# Designing an antibody Fv against a Methanococcoides protein

Our target is a putative zinc ribbon domain-containing protein from Methanococcoides.

Target sequence: MDMKEFEGMVFCQSCGMPLGKDEDFGTNADGIKNDEYCLYCYQTGKFTQPDITLEEMIEQTSKAIDKEGVMSLEEAKELSQQNIPKLKRWK

Starting heavy (HC) and light (LC) variable domains, each numbered sequentially: VH: EVQLVESGGGLVQPGGSLRLSCAASGFTSDYYAMHWVRQAPGKGLEWVASINDYNGRTYYADSVKGRFTISADTSKNTAYLQMNSLRAEDTAVYYCARNNLTGWRRLVTYAEYWGQGTLVTVSS VL: DIQMTQSPSSLSASVGDRVTITCRASQSKFIFVAWYQQKPGKAPKLLIYSSTRLQSGVPSRFSGSRSGTDFTLTISSLQPEDFATYYCQQNKLGDPPLTFGQGTKVEIK

Predicted structure:
Amino acid sequence: MDMKEFEGMVFCQSCGMPLGKDEDFGTNADGIKNDEYCLYCYQTGKFTQPDITLEEMIEQTSKAIDKEGVMSLEEAKELSQQNIPKLKRWK
Amino acid sequence: EVQLVESGGGLVQPGGSLRLSCAASGFTSDYYAMHWVRQAPGKGLEWVASINDYNGRTYYADSVKGRFTISADTSKNTAYLQMNSLRAEDTAVYYCARNNLTGWRRLVTYAEYWGQGTLVTVSS
Amino acid sequence: DIQMTQSPSSLSASVGDRVTITCRASQSKFIFVAWYQQKPGKAPKLLIYSSTRLQSGVPSRFSGSRSGTDFTLTISSLQPEDFATYYCQQNKLGDPPLTFGQGTKVEIK
């Protein structure tokens, strides 16, 4: 799935969550909004889960999408497998 | 209590224009999509137009492209449908609808909340 | 364009019956279906989103399911207030369009 369909939307470069309002974003060490990562992945200048593997991130994100009721767990996993490896954190 | 209220419907001659309004209240989400969906007398639901808050993009059914314009004024929590060059087949009840685009819900689009509708009659 | 076929166009049922309504999509991946109920003179009401998820405040007798390209709304035990017209609506992952089925009128037998 190509992220082009969401043109104009910022995505967390760790988990892929769409970011919009300032409270969706994580924070740098000085407390200022980080422009690349969401609040769940990045706080106070650090990844909240510094040792999580790519495979674990895919699984965790797939469960989060499923919990939100957006799509089935199987579809969420397919989307996450396609997109998360391409994010800055995992390159 | 969330609410959507449409207004601006009425009787208009073919070739005429109307502007519909959809006033939103009680919503707490910062990002949303607004939709117009119409229903001709005795017929099913037909999507007409949408606008996404986060990028201002607009989308139209082929049947209305070039004639209808959807817009939004976030300071008034109101969406609009400007309808020009109206035809008899545009006669319908026009509903506005809305869904939340925050977080993972951004990945899908559906009509979570609906207004009561406003009748547009295009007749000579 | 995504094509959606809703069936049946109408059905007659008694209170207590199990009712199923089907929408068939032209493809199965990343197609999401919502189900709406509409009573005469009233706006549609969301029942099911994302194919299987019950909207808040909707009775648990309503459920949604999918099998391949077939999406189904089920009412496990029909109640008097459930006589209405039901619409499926689909979209592909991403932005509009929203594509509605033709509707199913559920009438009292």

The structures and binding effects here may be plausible, but all are computed rather than measured.

## Design 1

We begin with HC Tyr31→Thr, HC Arg106→Val, LC Ser50→Trp and LC Arg53→Ser. Tyr31 touches target Gly20 and Lys21, and Arg106 target Met9 and Pro18. Ser50 hydrogen-bonds to the target backbone at Gly69 and Val70, while Arg53 pairs with target Asp66.

This ranks far worse than the start, which remains the current lead. Val106 adds target Phe6, but Thr31 loses Lys21, and Ser50's hydrogen bonds and Arg53's salt bridge vanish. Those polar losses may outweigh the added packing.

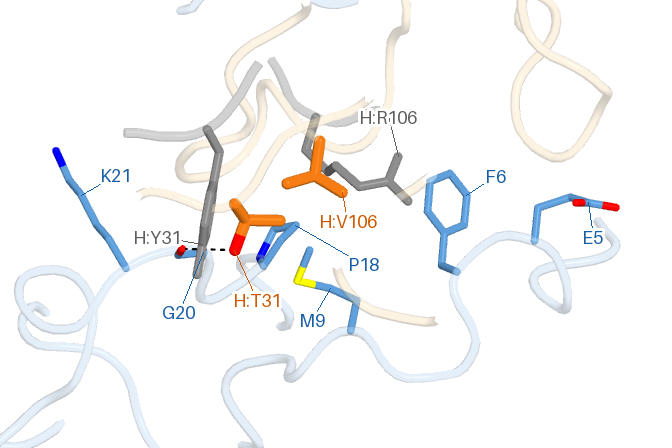
HC Arg106→Val and Tyr31→Thr near target Met9, Pro18, Gly20 and Lys21, with old side chains gray, new ones orange and target residues blue. These views use one predicted model apiece and draw its polar contacts as dashes; the text goes by what most predictions agree on, which may be fewer bonds.

## Design 2

Now take HC Arg106→Ile alone, in CDR-H3, where the arginine lies against target Met9 and Pro18.

The change is predicted to be neutral and is not kept. Isoleucine preserves both contacts, suggesting that a nonpolar surface suffices in this setting.

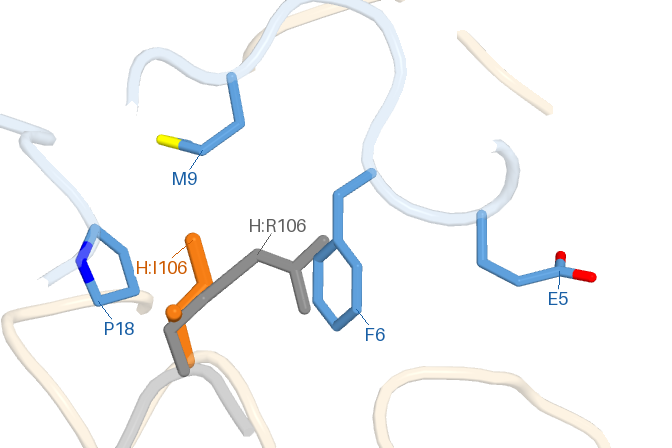
HC Arg106→Ile beside target Met9 and Pro18.

## Design 3

Next come HC Tyr54→His and LC Phe30→Ile, Phe32→Leu and Leu93→Tyr. On the target, Tyr54 touches Met9; Phe30 meets Met1, Glu78 and Leu79; Phe32 meets Met71; and Leu93 reaches Met1, Phe6 and Leu79.

By the model, this design is far less likely to bind, so we drop it. His54 disengages, neither Ile30 nor Tyr93 reaches Leu79, and LC Lys29 loses its salt bridge to target Glu78. The hydrophobic fit probably suffers, though we cannot blame any single change.

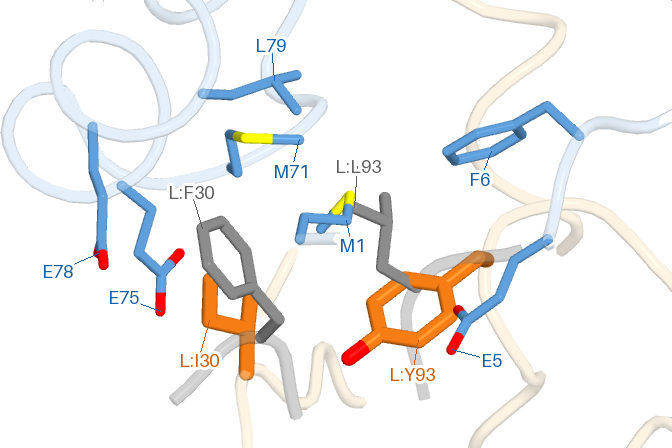
LC Leu93→Tyr and Phe30→Ile near target Met1, Phe6, Glu75 and Leu79.

## Design 4

Here we make HC Tyr31→Asp and Thr102→Ser. Tyr31, in CDR-H1, touches target Lys21 and hydrogen-bonds to the Gly20 backbone; Thr102 only grazes target Asp24.

The pair is predicted to be beneficial and gives us a new lead. Asp31 sits against Lys21, and HC Arg106 gains a salt bridge to Asp24. Ser102 has no lasting contact. These opposite charges plausibly offset both the lost hydrogen bond and Asp31's closeness to the similarly charged Asp24.

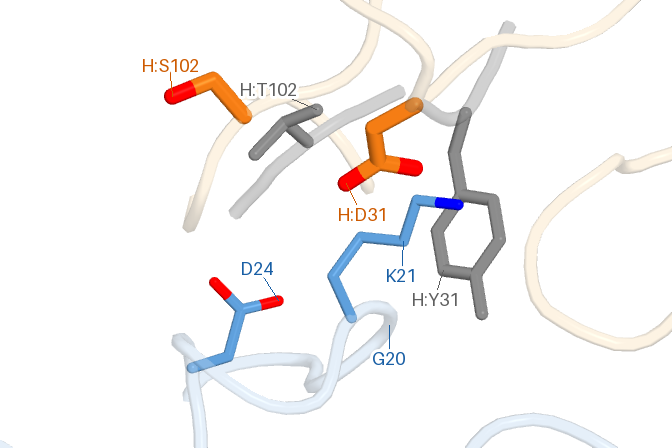
HC Tyr31→Asp and Thr102→Ser near target Gly20, Lys21 and Asp24.

## Design 5

What about LC Leu93→Asp? This CDR-L3 leucine nestles among target Met1, Phe6 and Leu79.

It is expected to reduce affinity sharply, so leucine stays. Aspartate retains only Phe6, and the bridge from LC Lys29 to target Glu78 disappears. A short, charged side chain likely suits this oily patch poorly.

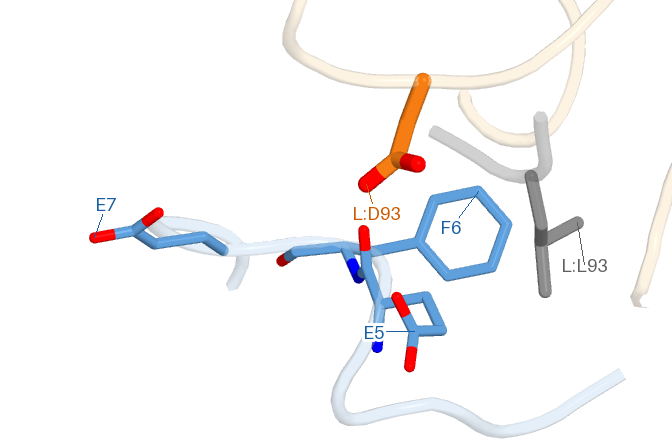
LC Leu93→Asp near target Glu5, Phe6 and Glu7, with the old binder laid onto the new pose.

## Design 6

HC Ser102→Thr restores the original residue at a position with no stable target contact.

This ranks better and becomes the current lead. Thr102 makes no lasting contact either, but HC Arg106 gains a hydrogen bond to the target Pro18 backbone, perhaps through a subtle change in loop shape. Only Asp31 now differs from the start, so it earns credit for the predicted gain so far.

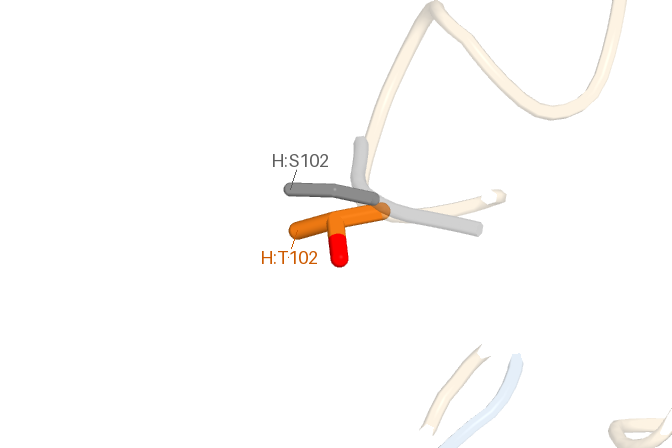
HC Ser102→Thr, with no target residue close enough to draw.

## Design 7

We turn to HC Arg105→Ile and Arg106→Trp. Arg105 brushes target Glu68 and Val70, while Arg106 engages target Pro18 and Asp24.

The model finds this highly damaging, and we discard it. No reliable bound arrangement emerges, so we have no contacts to read. Losing positive charge against an acidic target, or adding tryptophan's bulk, could be responsible.

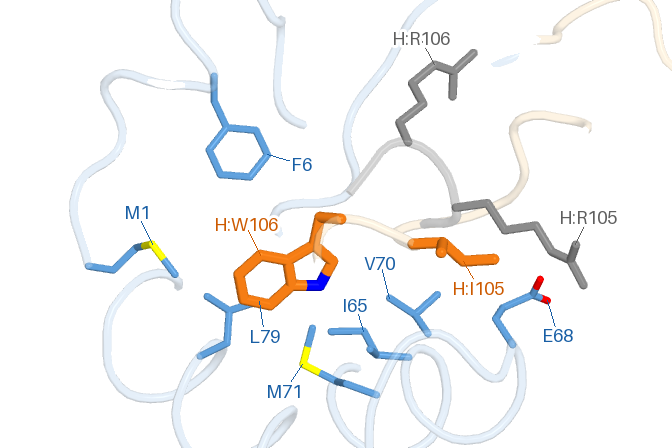
HC Arg106→Trp and Arg105→Ile laid onto the earlier design's pose, near target Phe6, Glu68, Val70 and Met71.

## Design 8

LC Asn91→Tyr and Asp95→Ser alter CDR-L3 residues that have no persistent contact with the target.

Together they are expected to enhance affinity, and both join the lead. Neither new residue settles against the target, although HC Arg106 gains target Leu19 and LC Phe30 gains target Met71. Any benefit seems indirect, possibly from shedding a negative charge.

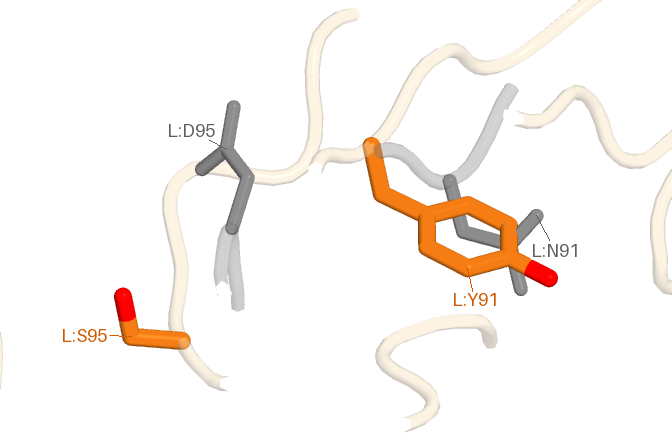
LC Asp95→Ser and Asn91→Tyr, with no target residue within drawing range.

## Design 9

Consider HC Trp104→Met and Arg106→Tyr with LC Phe30→Leu and Tyr49→Asp. Trp104 fills a target pocket between the Cys15–Pro18 loop and Thr61, Ala64, Ile65 and Glu68. Arg106 pairs with target Asp24, Phe30 lies along target Met71, Glu75, Glu78 and Leu79, and framework Tyr49 touches target Gly69.

The set is predicted to be strongly deleterious; the current lead stands. The model cannot place this binder with confidence. Removing the broad tryptophan ring is a natural suspect, but the other changes cloud the issue.

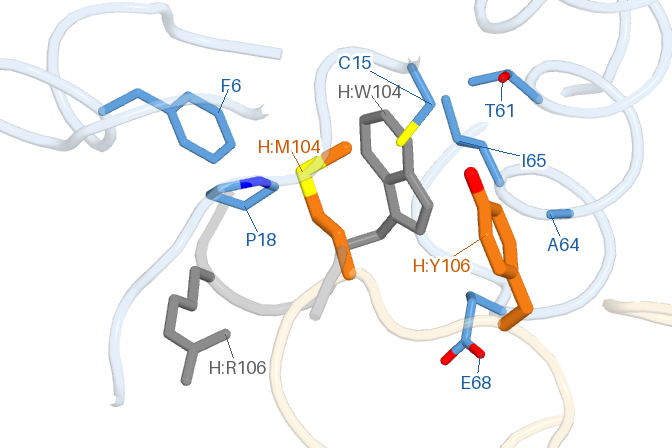
HC Trp104→Met and Arg106→Tyr near target Cys15, Pro18, Thr61 and Ile65.

## Design 10

HC Asn100→Asp adds a charge at a CDR-H3 position without steady target contact.

It is predicted to be tolerated, with no clear gain, and we leave it behind. Asp100 also stays off the target, which probably explains the indifference.

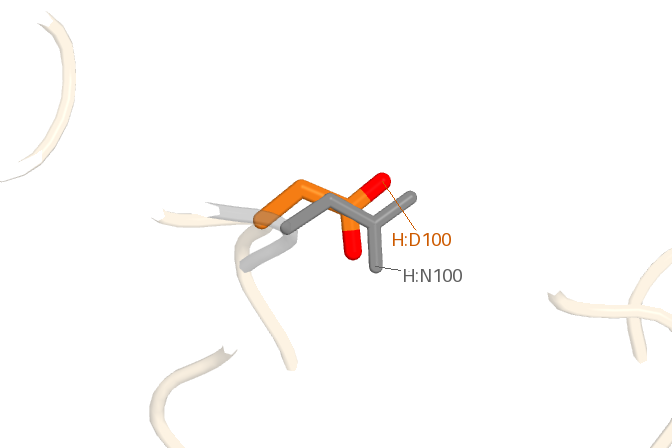
HC Asn100→Asp, with no target residue near enough to show.

## Design 11

Now we shorten side chains with HC Asn55→Ala and LC Phe32→Gly. Asn55 skims target Gly8, and Phe32 rests on target Met71.

This ranks worse and is set aside. Neither replacement holds a contact, and LC Phe30 also loses Met71. Uncovering that methionine is the likelier cost, since aromatic rings complement its flexible, nonpolar side chain.

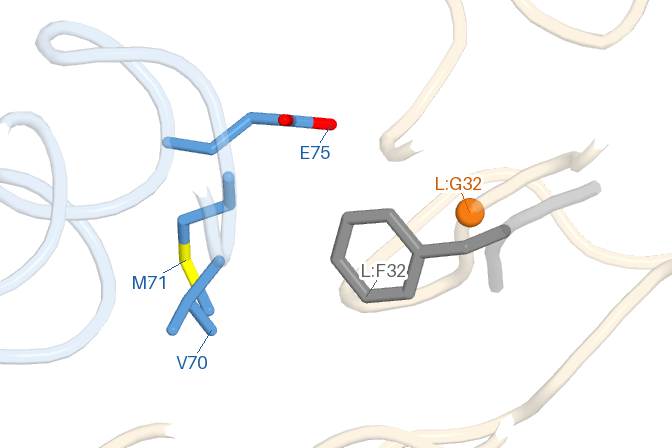
LC Phe32→Gly near target Val70, Met71 and Glu75.

## Design 12

This design combines HC Ser29→Phe, Val108→Thr and Glu112→Asp with LC Pro97→Arg. Only Val108 has a steady target partner, Val70.

The combination is predicted to be advantageous and takes over as the current lead. Thr108 keeps Val70, while the other new residues stay off the target. HC Asp30 and Asp31 now form salt bridges to target Lys21, replacing one from HC Asp53, and Asp31 no longer crowds target Asp24. Better-placed charges may explain the gain, but we cannot assign it to one change.

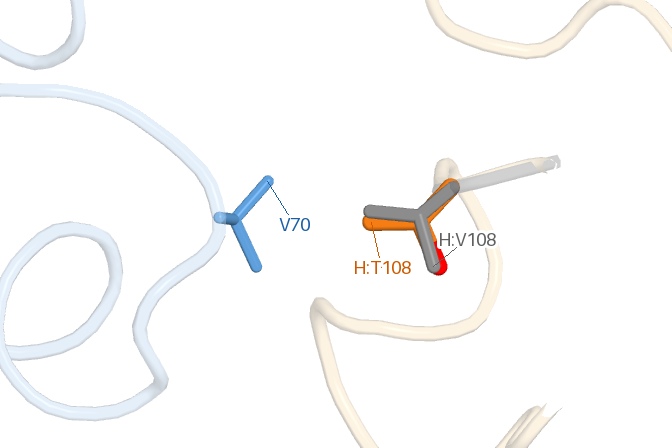
HC Val108→Thr beside target Val70.

## Design 13

Next are HC Trp104→His and Arg106→Val. Trp104 occupies its pocket and makes a backbone hydrogen bond with target Glu68. Arg106 spans target Met9, Pro18 and Leu19 and pairs with Asp24.

Binding becomes far less likely, by the model, so neither is kept. No dependable complex is found. Histidine is probably too small and polar for the pocket, and valine cannot form the salt bridge; either could matter.

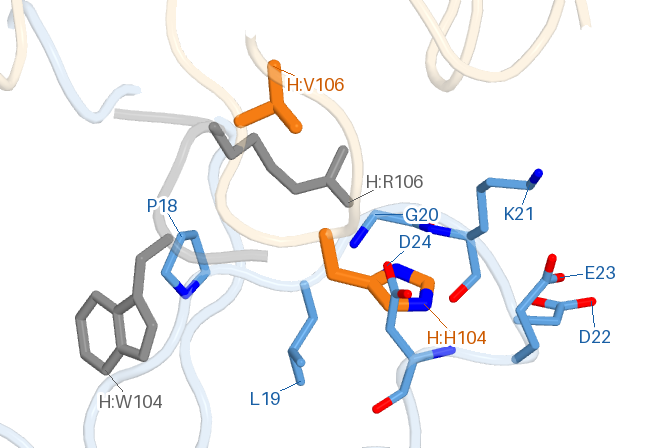
HC Trp104→His and Arg106→Val laid onto the earlier design's pose, near target Pro18, Leu19 and Asp24.

## Design 14

HC Arg105→Phe replaces a residue that now grips target Glu68 through a salt bridge and a hydrogen bond to its backbone.

The change is expected to reduce affinity, and arginine stays. Phenylalanine touches Glu68 and target Val70 but makes neither polar bond, and HC Thr108 loses Val70. Packing alone apparently cannot replace the charge pairing.

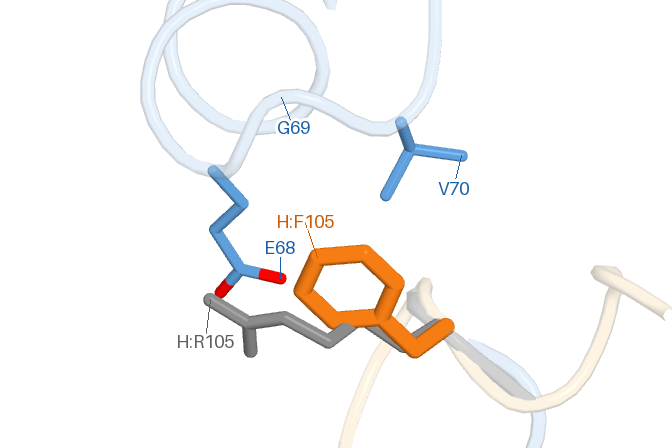
HC Arg105→Phe beside target Glu68, Gly69 and Val70.

## Design 15

We pair HC Tyr54→Gln with LC Gly94→Lys. Tyr54 lies on target Gly20, and Gly94 just brushes target Glu5 and Phe6.

The predicted effect is neutral, leaving the lead unchanged. Gln54 reaches target Gly20 and Lys21, and Lys94 meets target Phe6 and Phe11, while HC Leu107 loses target Met9. The gains and losses may simply cancel.

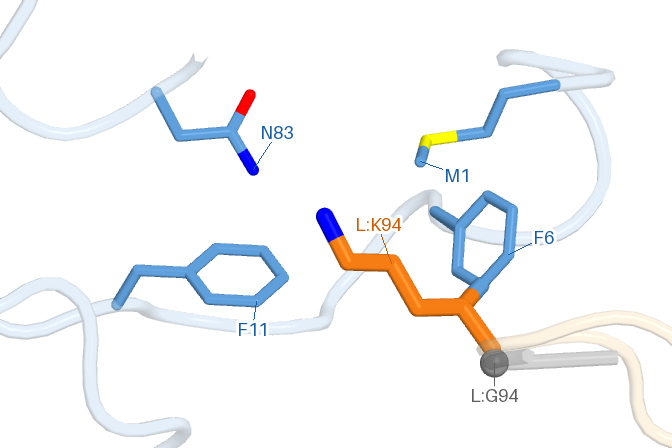
LC Gly94→Lys near target Met1, Phe6, Phe11 and Asn83.

## Design 16

Take HC Leu107→Lys with LC Lys29→His. Leu107 now sits among target Phe6, Met9 and Pro18, and Lys29 pairs with target Glu78.

This ranks far worse and is dropped, with no trustworthy placement on the target. Putting a charge into a hydrophobic patch could be costly, as could trading a salt-bridging lysine for a mostly uncharged histidine.

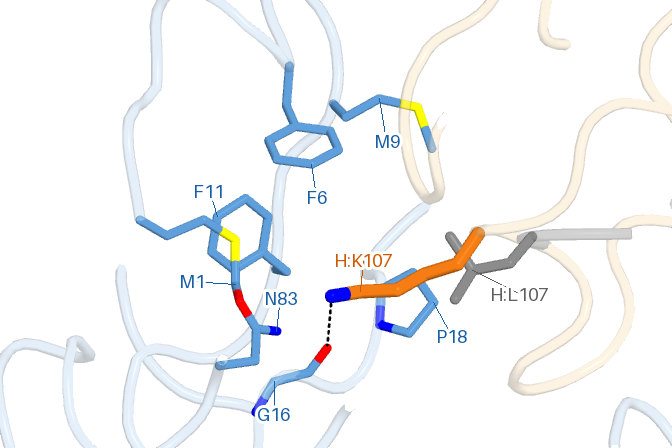
HC Leu107→Lys near target Phe6, Met9, Phe11 and Pro18.

## Design 17

Here the changes are HC Gly103→Arg and LC Gly94→Asp. Gly103 lightly touches target Met17, Pro18 and Glu68, and Gly94 grazes target Glu5 and Phe6.

The model ranks this about level with the current lead, which we retain. Arg103 reaches target Met17 and Tyr40 and pairs with Glu68, while Asp94 touches target Met1. However, HC Leu107 loses target Phe6 and Met9, and LC Lys92 loses its bridge to target Glu5, perhaps erasing the benefit.

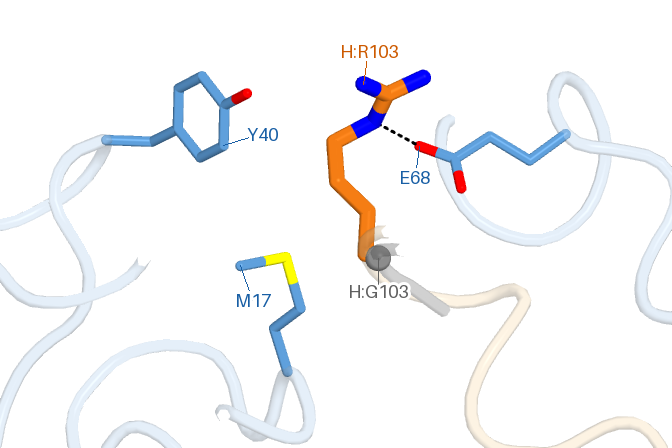
HC Gly103→Arg beside target Met17, Tyr40 and Glu68.

## What this target wants

Design 12 is the best overall, ranking far better than the start with a confidently predicted interface. It carries HC Phe29, Asp31, Thr108 and Asp112, plus LC Tyr91, Ser95 and Arg97.

Its sequence: VH: EVQLVESGGGLVQPGGSLRLSCAASGFTFDDYAMHWVRQAPGKGLEWVASINDYNGRTYYADSVKGRFTISADTSKNTAYLQMNSLRAEDTAVYYCARNNLTGWRRLTTYADYWGQGTLVTVSS VL: DIQMTQSPSSLSASVGDRVTITCRASQSKFIFVAWYQQKPGKAPKLLIYSSTRLQSGVPSRFSGSRSGTDFTLTISSLQPEDFATYYCQQYKLGSPRLTFGQGTKVEIK

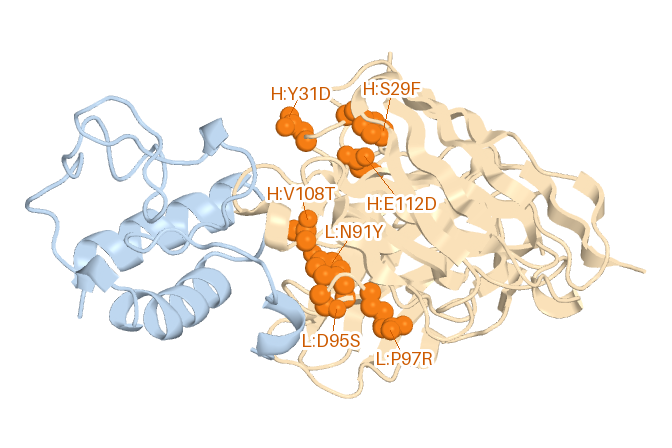
The final complex, with the target pale blue, the binder pale orange and side chains that differ from the start as orange spheres.

The predictions favor a hydrophobic center. That means a large aromatic at HC 104 in the pocket between target Pro18 and Ile65, and leucine at HC 107 against target Phe6 and Met9. LC Phe30, Phe32 and Leu93 together cover target Met1, Met71 and Leu79.

Around that center, they favor complementary charges. HC Asp30 and Asp31 face target Lys21, while HC Arg105 and Arg106 meet target Glu68 and Asp24. LC Lys29, Arg53, Arg66 and Lys92 pair with target Glu78, Asp66, Glu75 and Glu5, respectively. A small, polar LC Ser50 bonds to the target backbone.

The predictions disfavor burying charges in the nonpolar patches, shrinking the aromatics that cover them, or trading Arg105's salt bridge for packing alone. Many of these positions changed only in groups, so the clearest individual evidence is for HC Asp31, Thr102 and Arg105, and LC Leu93.